Side-chain changes in a nanobody designed against a dodecin domain-containing protein

The target was a dodecin domain-containing protein from the PVC group.

Target sequence: MSASQEKKNQNHFEHSDIIRIIGHSHKSFDDAVEMAIKQLTSPQPGHDHHPNRKLVAFKIVEMGGALEHDPQQKNCDIIHFSVTMDIEARHVHSS

Starting nanobody, numbered sequentially along the chain: DVQLQASGGGSVQAGGSLRLSCVASQNILSFYVMGWYRQVPGSQRERVALIDSSGTSYAGSVEGRFTISRDNAKNSIYLQMNNLKPEDSAVYYCRAYRSGFYWGQGTQVTVSS

In silico complex, binder last:
Amino acid sequence: MSASQEKKNQNHFEHSDIIRIIGHSHKSFDDAVEMAIKQLTSPQPGHDHHPNRKLVAFKIVEMGGALEHDPQQKNCDIIHFSVTMDIEARHVHSS
Amino acid sequence: DVQLQASGGGSVQAGGSLRLSCVASQNILSFYVMGWYRQVPGSQRERVALIDSSGTSYAGSVEGRFTISRDNAKNSIYLQMNNLKPEDSAVYYCRAYRSGFYWGQGTQVTVSS
């Protein structure tokens, strides 16, 4: 196998699409992550099934939230959790 | 701008019920979280209930007695308050969060023994 064939083999990667999405929750970052993924997997009119798209991984791009704090009290609550995620998707029938 | 209009307060005897309404001037799905807060004169506002697409949550003092809900078609959230107690007497405010906080004007709830 020549160096040209090895370059072709290295280019055999399944190409992945990156879907950037934002998840939201008032409960936790874990729930915000699940809500983000659910936007892509939940039944939707006209988009409720994607048999040719497999979600395989995610990376957190940004995490944030809104705080509710009374300076006269020791408690400071997080009332909104936000996660921006890059979700890797692959086509099952890659073309 | 965002405007929130709370209503439905009034006077009831202990054990009674009231339903508060909050109508938004914008689509309530555009907010990340909405909720109800209450304030007794001389105290800080306290969180009563929150709602978003992931569900609901409540302050421990009202859990099991109060129910927050929303109606997207009417651009409204509600607070059903059952088994009311004198300590529930307060001005109730609705609030919405999207990049910032938006407060409605209050509606008075008075629960007598």

All structures and effects on binding described here were computed, and none was measured.

1. The first mutant combined Y32→T and V33→Y in CDR1 with L50→W in CDR2, and was predicted to be very harmful. In the starting design, Y32 lay against target H24 and H80, V33 grazed H26, I79 and H80, and L50 rested on H26. The mutant could not be placed reliably. Losing one ring and adding two near H26 may have spoiled the fit, and the starting design remained the current lead.

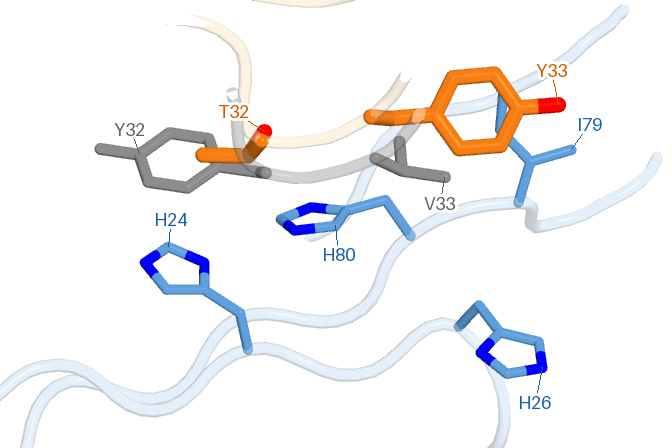
Y32→T and V33→Y beside target H24, H26, I79 and H80, with old side chains in gray, new ones in orange and target residues in blue. Here and below, any dashes link polar atoms that lie close in one sampled model; the description keeps to bonds found in a majority of the models.

2. With S53→D and S57→T in CDR2, the nanobody was more likely to bind, by the model. Position 53 only brushed target M35 with either side chain. T57 kept the serine's hydrogen bond and packing with target H26 and also reached K27. Threonine adds a methyl group while preserving the hydroxyl, which could explain the gain, although neither change was tested alone. Both were carried forward.

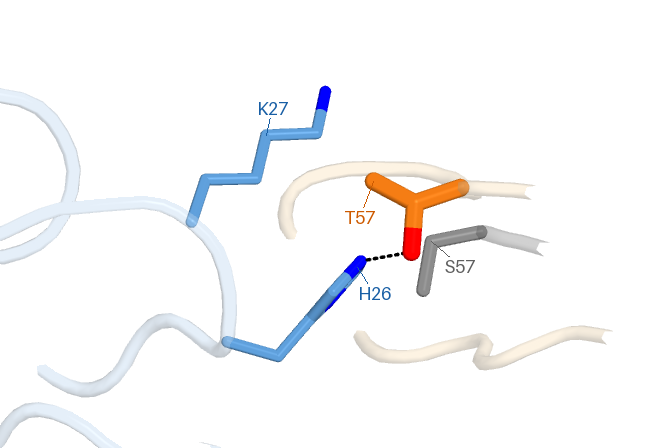
S57→T beside target H26 and K27.

3. D52→E, also in CDR2, was predicted to be very harmful and was discarded. D52 had packed against target H26 and hydrogen-bonded to both its backbone and its side chain, whereas the glutamate mutant had no dependable binding pose. Because the charge was unchanged, the likely cause was length: one extra methylene could carry the carboxylate past its partners.

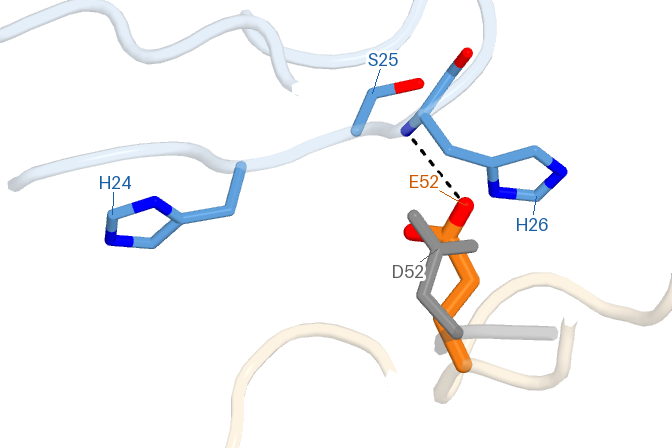
D52→E beside target H24, S25 and H26.

4. The CDR2 changes D53→N, G55→D and T57→Y left the nanobody far less likely to bind, by the model, and were not kept. D53 had skimmed target M35, G55 had skimmed H26 and K27, and T57 had hydrogen-bonded to H26. No convincing complex emerged. Tyrosine would hold its hydroxyl much farther out than threonine, and replacing glycine could strain the loop, but these effects could not be separated.

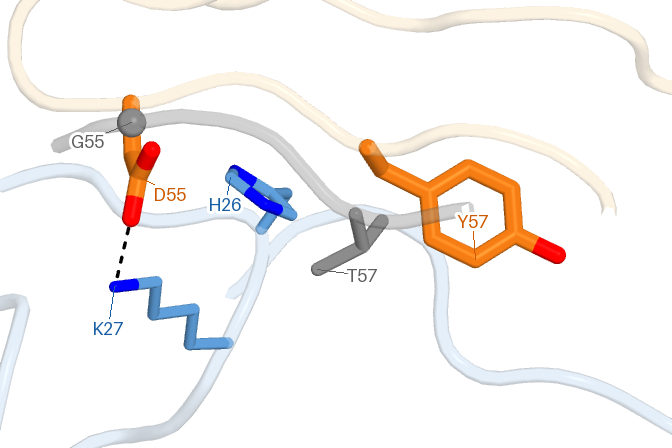
T57→Y and G55→D beside target H26 and K27.

5. R95→L in CDR3 was predicted to be helpful and entered the current lead. R95 had formed a salt bridge with target E68, while leucine made only slight contact with I79. Other nanobody residues found new partners: Y37 moved its hydrogen bond from E68 to D77, R47 exchanged its E68 salt bridge for a hydrogen bond to the I78 backbone, and V33 packed against I79. Removing the long, charged side chain apparently let the nanobody settle against the target strand containing I79, which outweighed the lost bonds to E68.

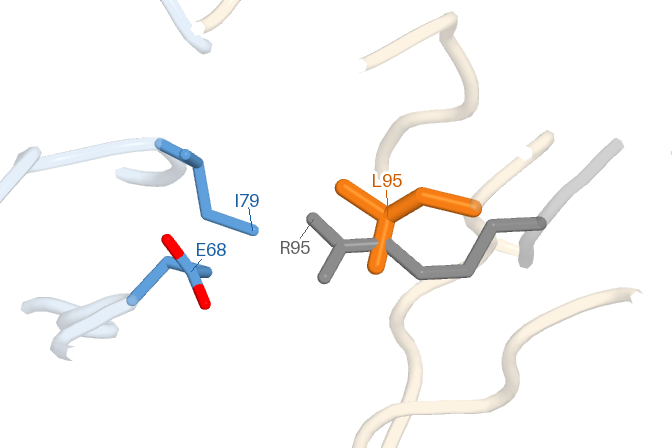
R95→L beside target E68 and I79.

6. A mutant carrying D52→L, D53→W and T57→E in CDR2 was much less likely to bind, by the model, and was set aside. D52 and T57 had both hydrogen-bonded to target H26, and D53 had lain at the edge of M35. The new arrangement was too uncertain to interpret. Leucine's side chain cannot form hydrogen bonds, so its loss of the D52 interactions was a plausible cause, though either other change may have contributed.

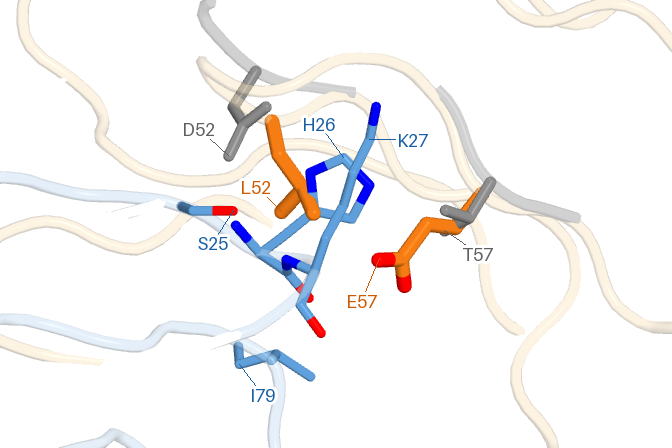
T57→E and D52→L, laid onto the earlier design's pose, beside target S25, H26, K27 and I79.

7. T56→V in CDR2 was predicted to be harmless but brought no gain, so threonine stayed. Both side chains made only glancing contact with target H26 and K27. Valine has nearly the shape of threonine without its hydroxyl, suggesting that this hydroxyl did little at the interface.

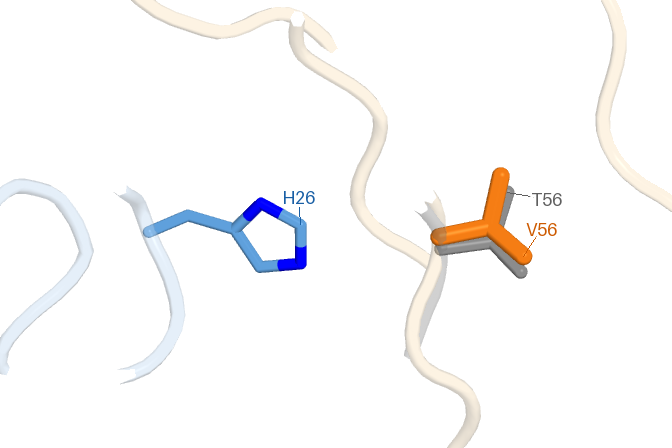
T56→V beside target H26.

8. Pairing S54→Y in CDR2 with F101→W in CDR3 was predicted to be highly harmful, and neither change was retained. S54 had hydrogen-bonded to target D31, bonded through its backbone to K27 and packed against M35. F101 had covered target L67, E68 and I79. With both residues enlarged, the model found no trustworthy pose, possibly because one or both sites lacked room.

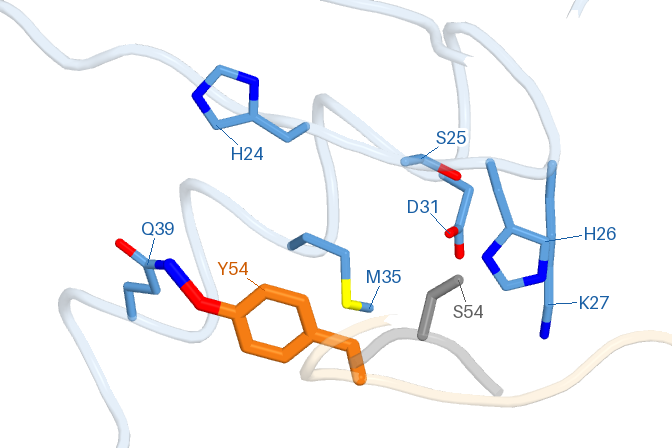
S54→Y beside target H24, S25, H26, K27, D31, M35 and Q39.

9. After Y97→D in CDR3, the nanobody was far less likely to bind, by the model, so tyrosine was kept. Its ring had spanned target A66, I79 and H80, and without it no well-defined complex was obtained. A short, charged aspartate would cover little of this largely nonpolar patch and would be costly to shield from water, which probably accounted for the loss.

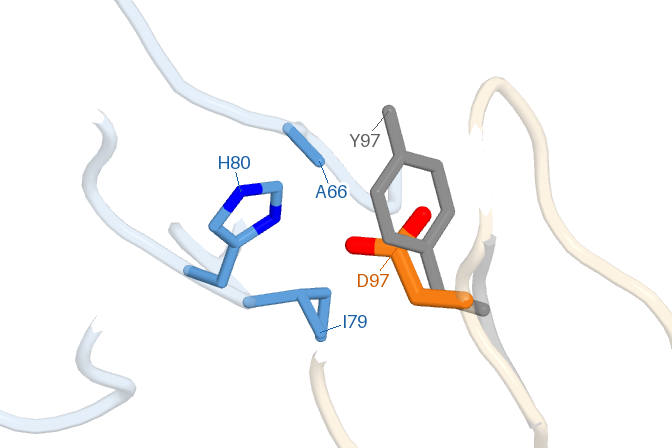
Y97→D beside target A66, I79 and H80.

10. The combination of L50→G and T56→Y in CDR2 with F101→N in CDR3 was predicted to be very harmful and was dropped. L50 had packed against target H26 and I79, and F101 against L67, E68 and I79, while T56 was peripheral. The mutant's placement was unreliable. Stripping two hydrophobic side chains from around I79 offered a reasonable explanation, although the part played by Y56 was unknown.

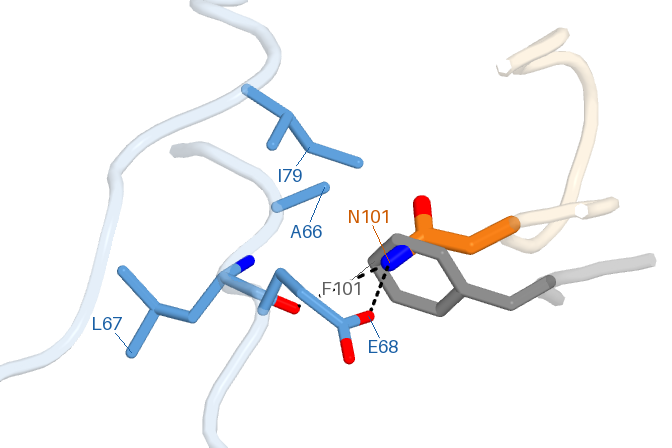
F101→N beside target A66, L67, E68 and I79.

11. V33→L in CDR1 together with T57→I in CDR2 made binding much less likely, by the model, and the current lead stood. V33 had fitted against target H26 and I79, and T57 against H26 and K27. No credible pose remained. Isoleucine lacks the hydroxyl with which to hydrogen-bond to H26, and leucine may have crowded the same histidine, so either could have been responsible.

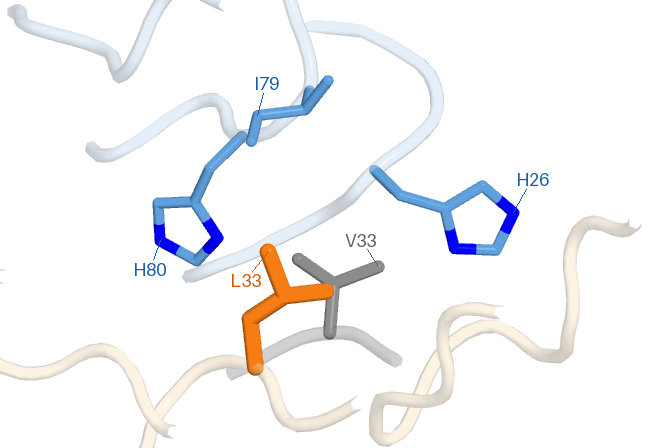
V33→L beside target H26, I79 and H80.

12. Y32→K in CDR1 with T56→G in CDR2 was predicted to be harmful and was not adopted. Lysine kept the tyrosine's contact with target H80 but lost H24, while position 56 still only grazed H26 and K27. In the nanobody framework, R47 lost its salt bridge and packing with D77 and its hydrogen bond to the I78 backbone. A flexible lysine may have braced the two histidines less well than a flat ring, though the glycine could also have loosened CDR2.

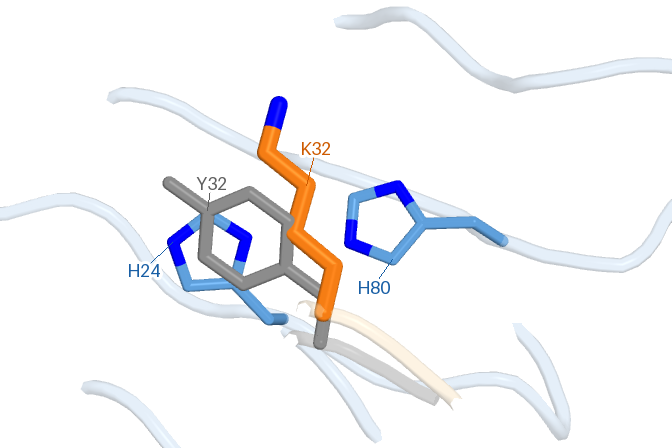
Y32→K beside target H24 and H80.

13. The model rated a mutant with L50→I, T56→S and T57→E, all in CDR2, far less likely to bind, and it was rejected. I50 still met target H26 but no longer I79, S56 brushed only H26, and E57 lay against H26 without the threonine's hydrogen bond or its contact with K27. Nanobody V33 also lost H26 and S54 lost M35. New packing of Q44 against target N75 and of S54 against K27 apparently did not compensate for the looser hold around H26.

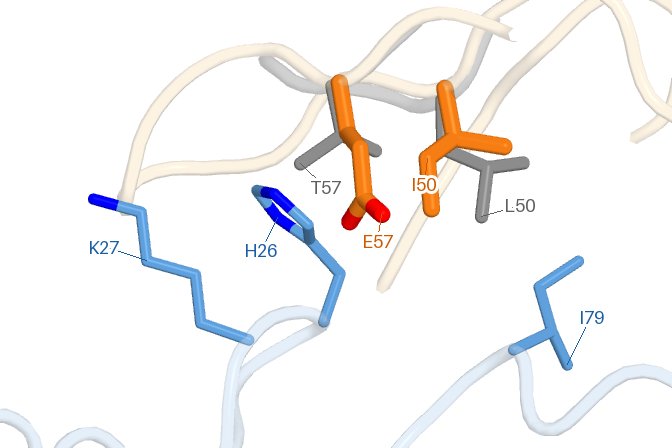
T57→E and L50→I beside target H26, K27 and I79.

14. S99→D, G100→D and F101→I in CDR3 were together predicted to be helpful, and all three joined the current lead. Positions 99 and 100 had no persistent target contact before or after. I101 kept the phenylalanine's packing against target E68 and I79 but gave up L67, and nanobody V33 lost contact with I79. The contacts did not explain the improvement, though they indicated that position 101 need not be aromatic.

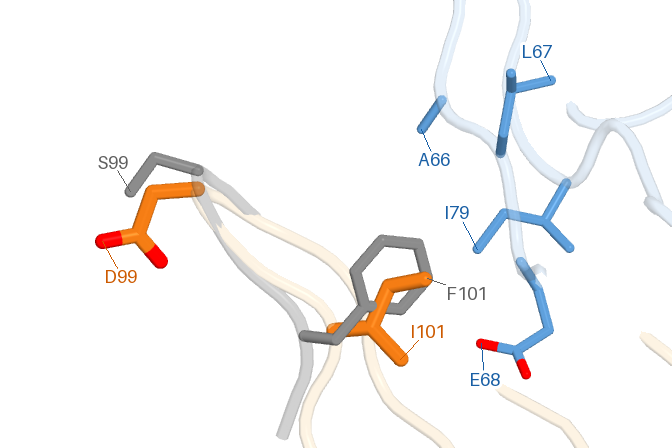
F101→I and S99→D beside target A66, L67, E68 and I79.

15. S54→Y, now made alone, was predicted to be very harmful, and serine was retained. Tyrosine still packed against target M35, but the hydrogen bond to D31 and the backbone bond to K27 disappeared. Nanobody T57 gained a backbone hydrogen bond to H26, evidently too little in return. The site seemed to need a hydroxyl close to the main chain, and this change might have sufficed to explain the result for mutant 8.

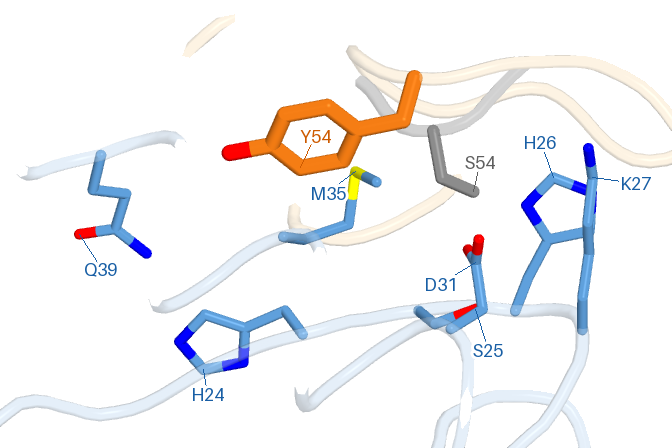
S54→Y beside target H24, S25, H26, K27, D31 and M35, with Q39 also drawn.

16. With G55→R in CDR2, the nanobody was much less likely to bind, by the model, so glycine stayed. Where glycine had only skimmed target H26 and K27, arginine formed a salt bridge with D31 and packed against M35. However, neighboring S54 lost its contacts with K27, D31 and M35. Arginine appeared to displace the serine from its partners, and the new salt bridge did not repay that cost.

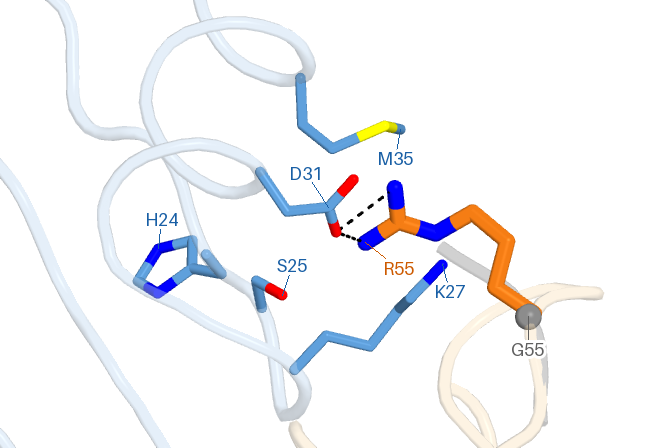
G55→R beside target H24, S25, K27, D31 and M35.

17. T56→D in CDR2 was predicted to be harmless, with no clear benefit, and was not carried forward. Threonine had lightly touched target H26 and K27, whereas aspartate touched only H26 and formed no salt bridge with the lysine. As with valine, the indifference to chemistry suggested a position at the margin of the interface.

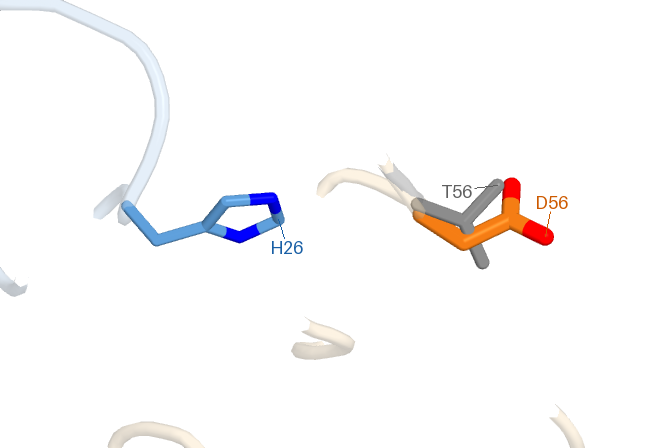
T56→D beside target H26.

The best design overall was mutant 14, which carried S53→D, S57→T, R95→L, S99→D, G100→D and F101→I. It was far more likely to bind than the starting design, by the model, although its interface was predicted with only moderate confidence.

Final sequence: DVQLQASGGGSVQAGGSLRLSCVASQNILSFYVMGWYRQVPGSQRERVALIDDSGTTYAGSVEGRFTISRDNAKNSIYLQMNNLKPEDSAVYYCLAYRDDIYWGQGTQVTVSS

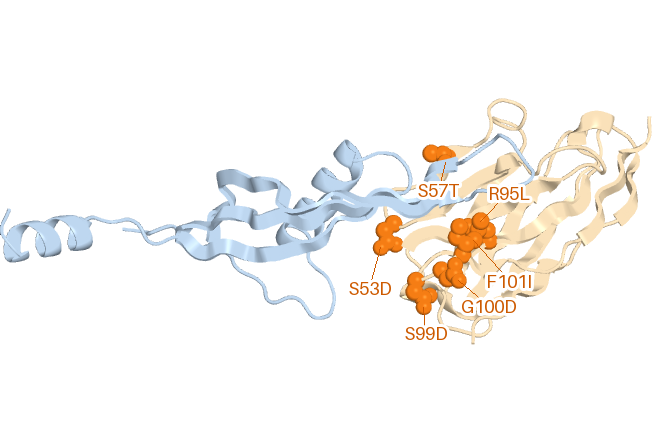
The final complex, with the target in pale blue, the nanobody in pale orange and side chains that differ from the start as orange spheres.

For this target, the predictions favor a binder that surrounds H26 with short, closely fitting side chains. On the nanobody, that means aspartate at 52 and a small hydroxyl residue at 57 for hydrogen bonds, with V33 and L50 packing alongside. Serine at 54 links the same loop to target K27, D31 and M35, and is best accompanied by glycine at 55. Position 56 tolerates valine or aspartate without gaining from either.

The predictions also favor covering target A66, I79 and H80 with the ring of Y97, and H24 and H80 with that of Y32. Near I79 they prefer leucine to arginine at 95 and accept isoleucine or phenylalanine at 101. The framework completes the modelled interface, with Y37 bonding to target D77, R47 to the I78 backbone, Q44 to N75 and the R45 backbone to Q73, while W103 packs against E68. The changes to avoid are a longer acid at 52, bulky residues at 54 or 55, a small charged residue at 97, and salt bridges gained at the expense of the surrounding fit.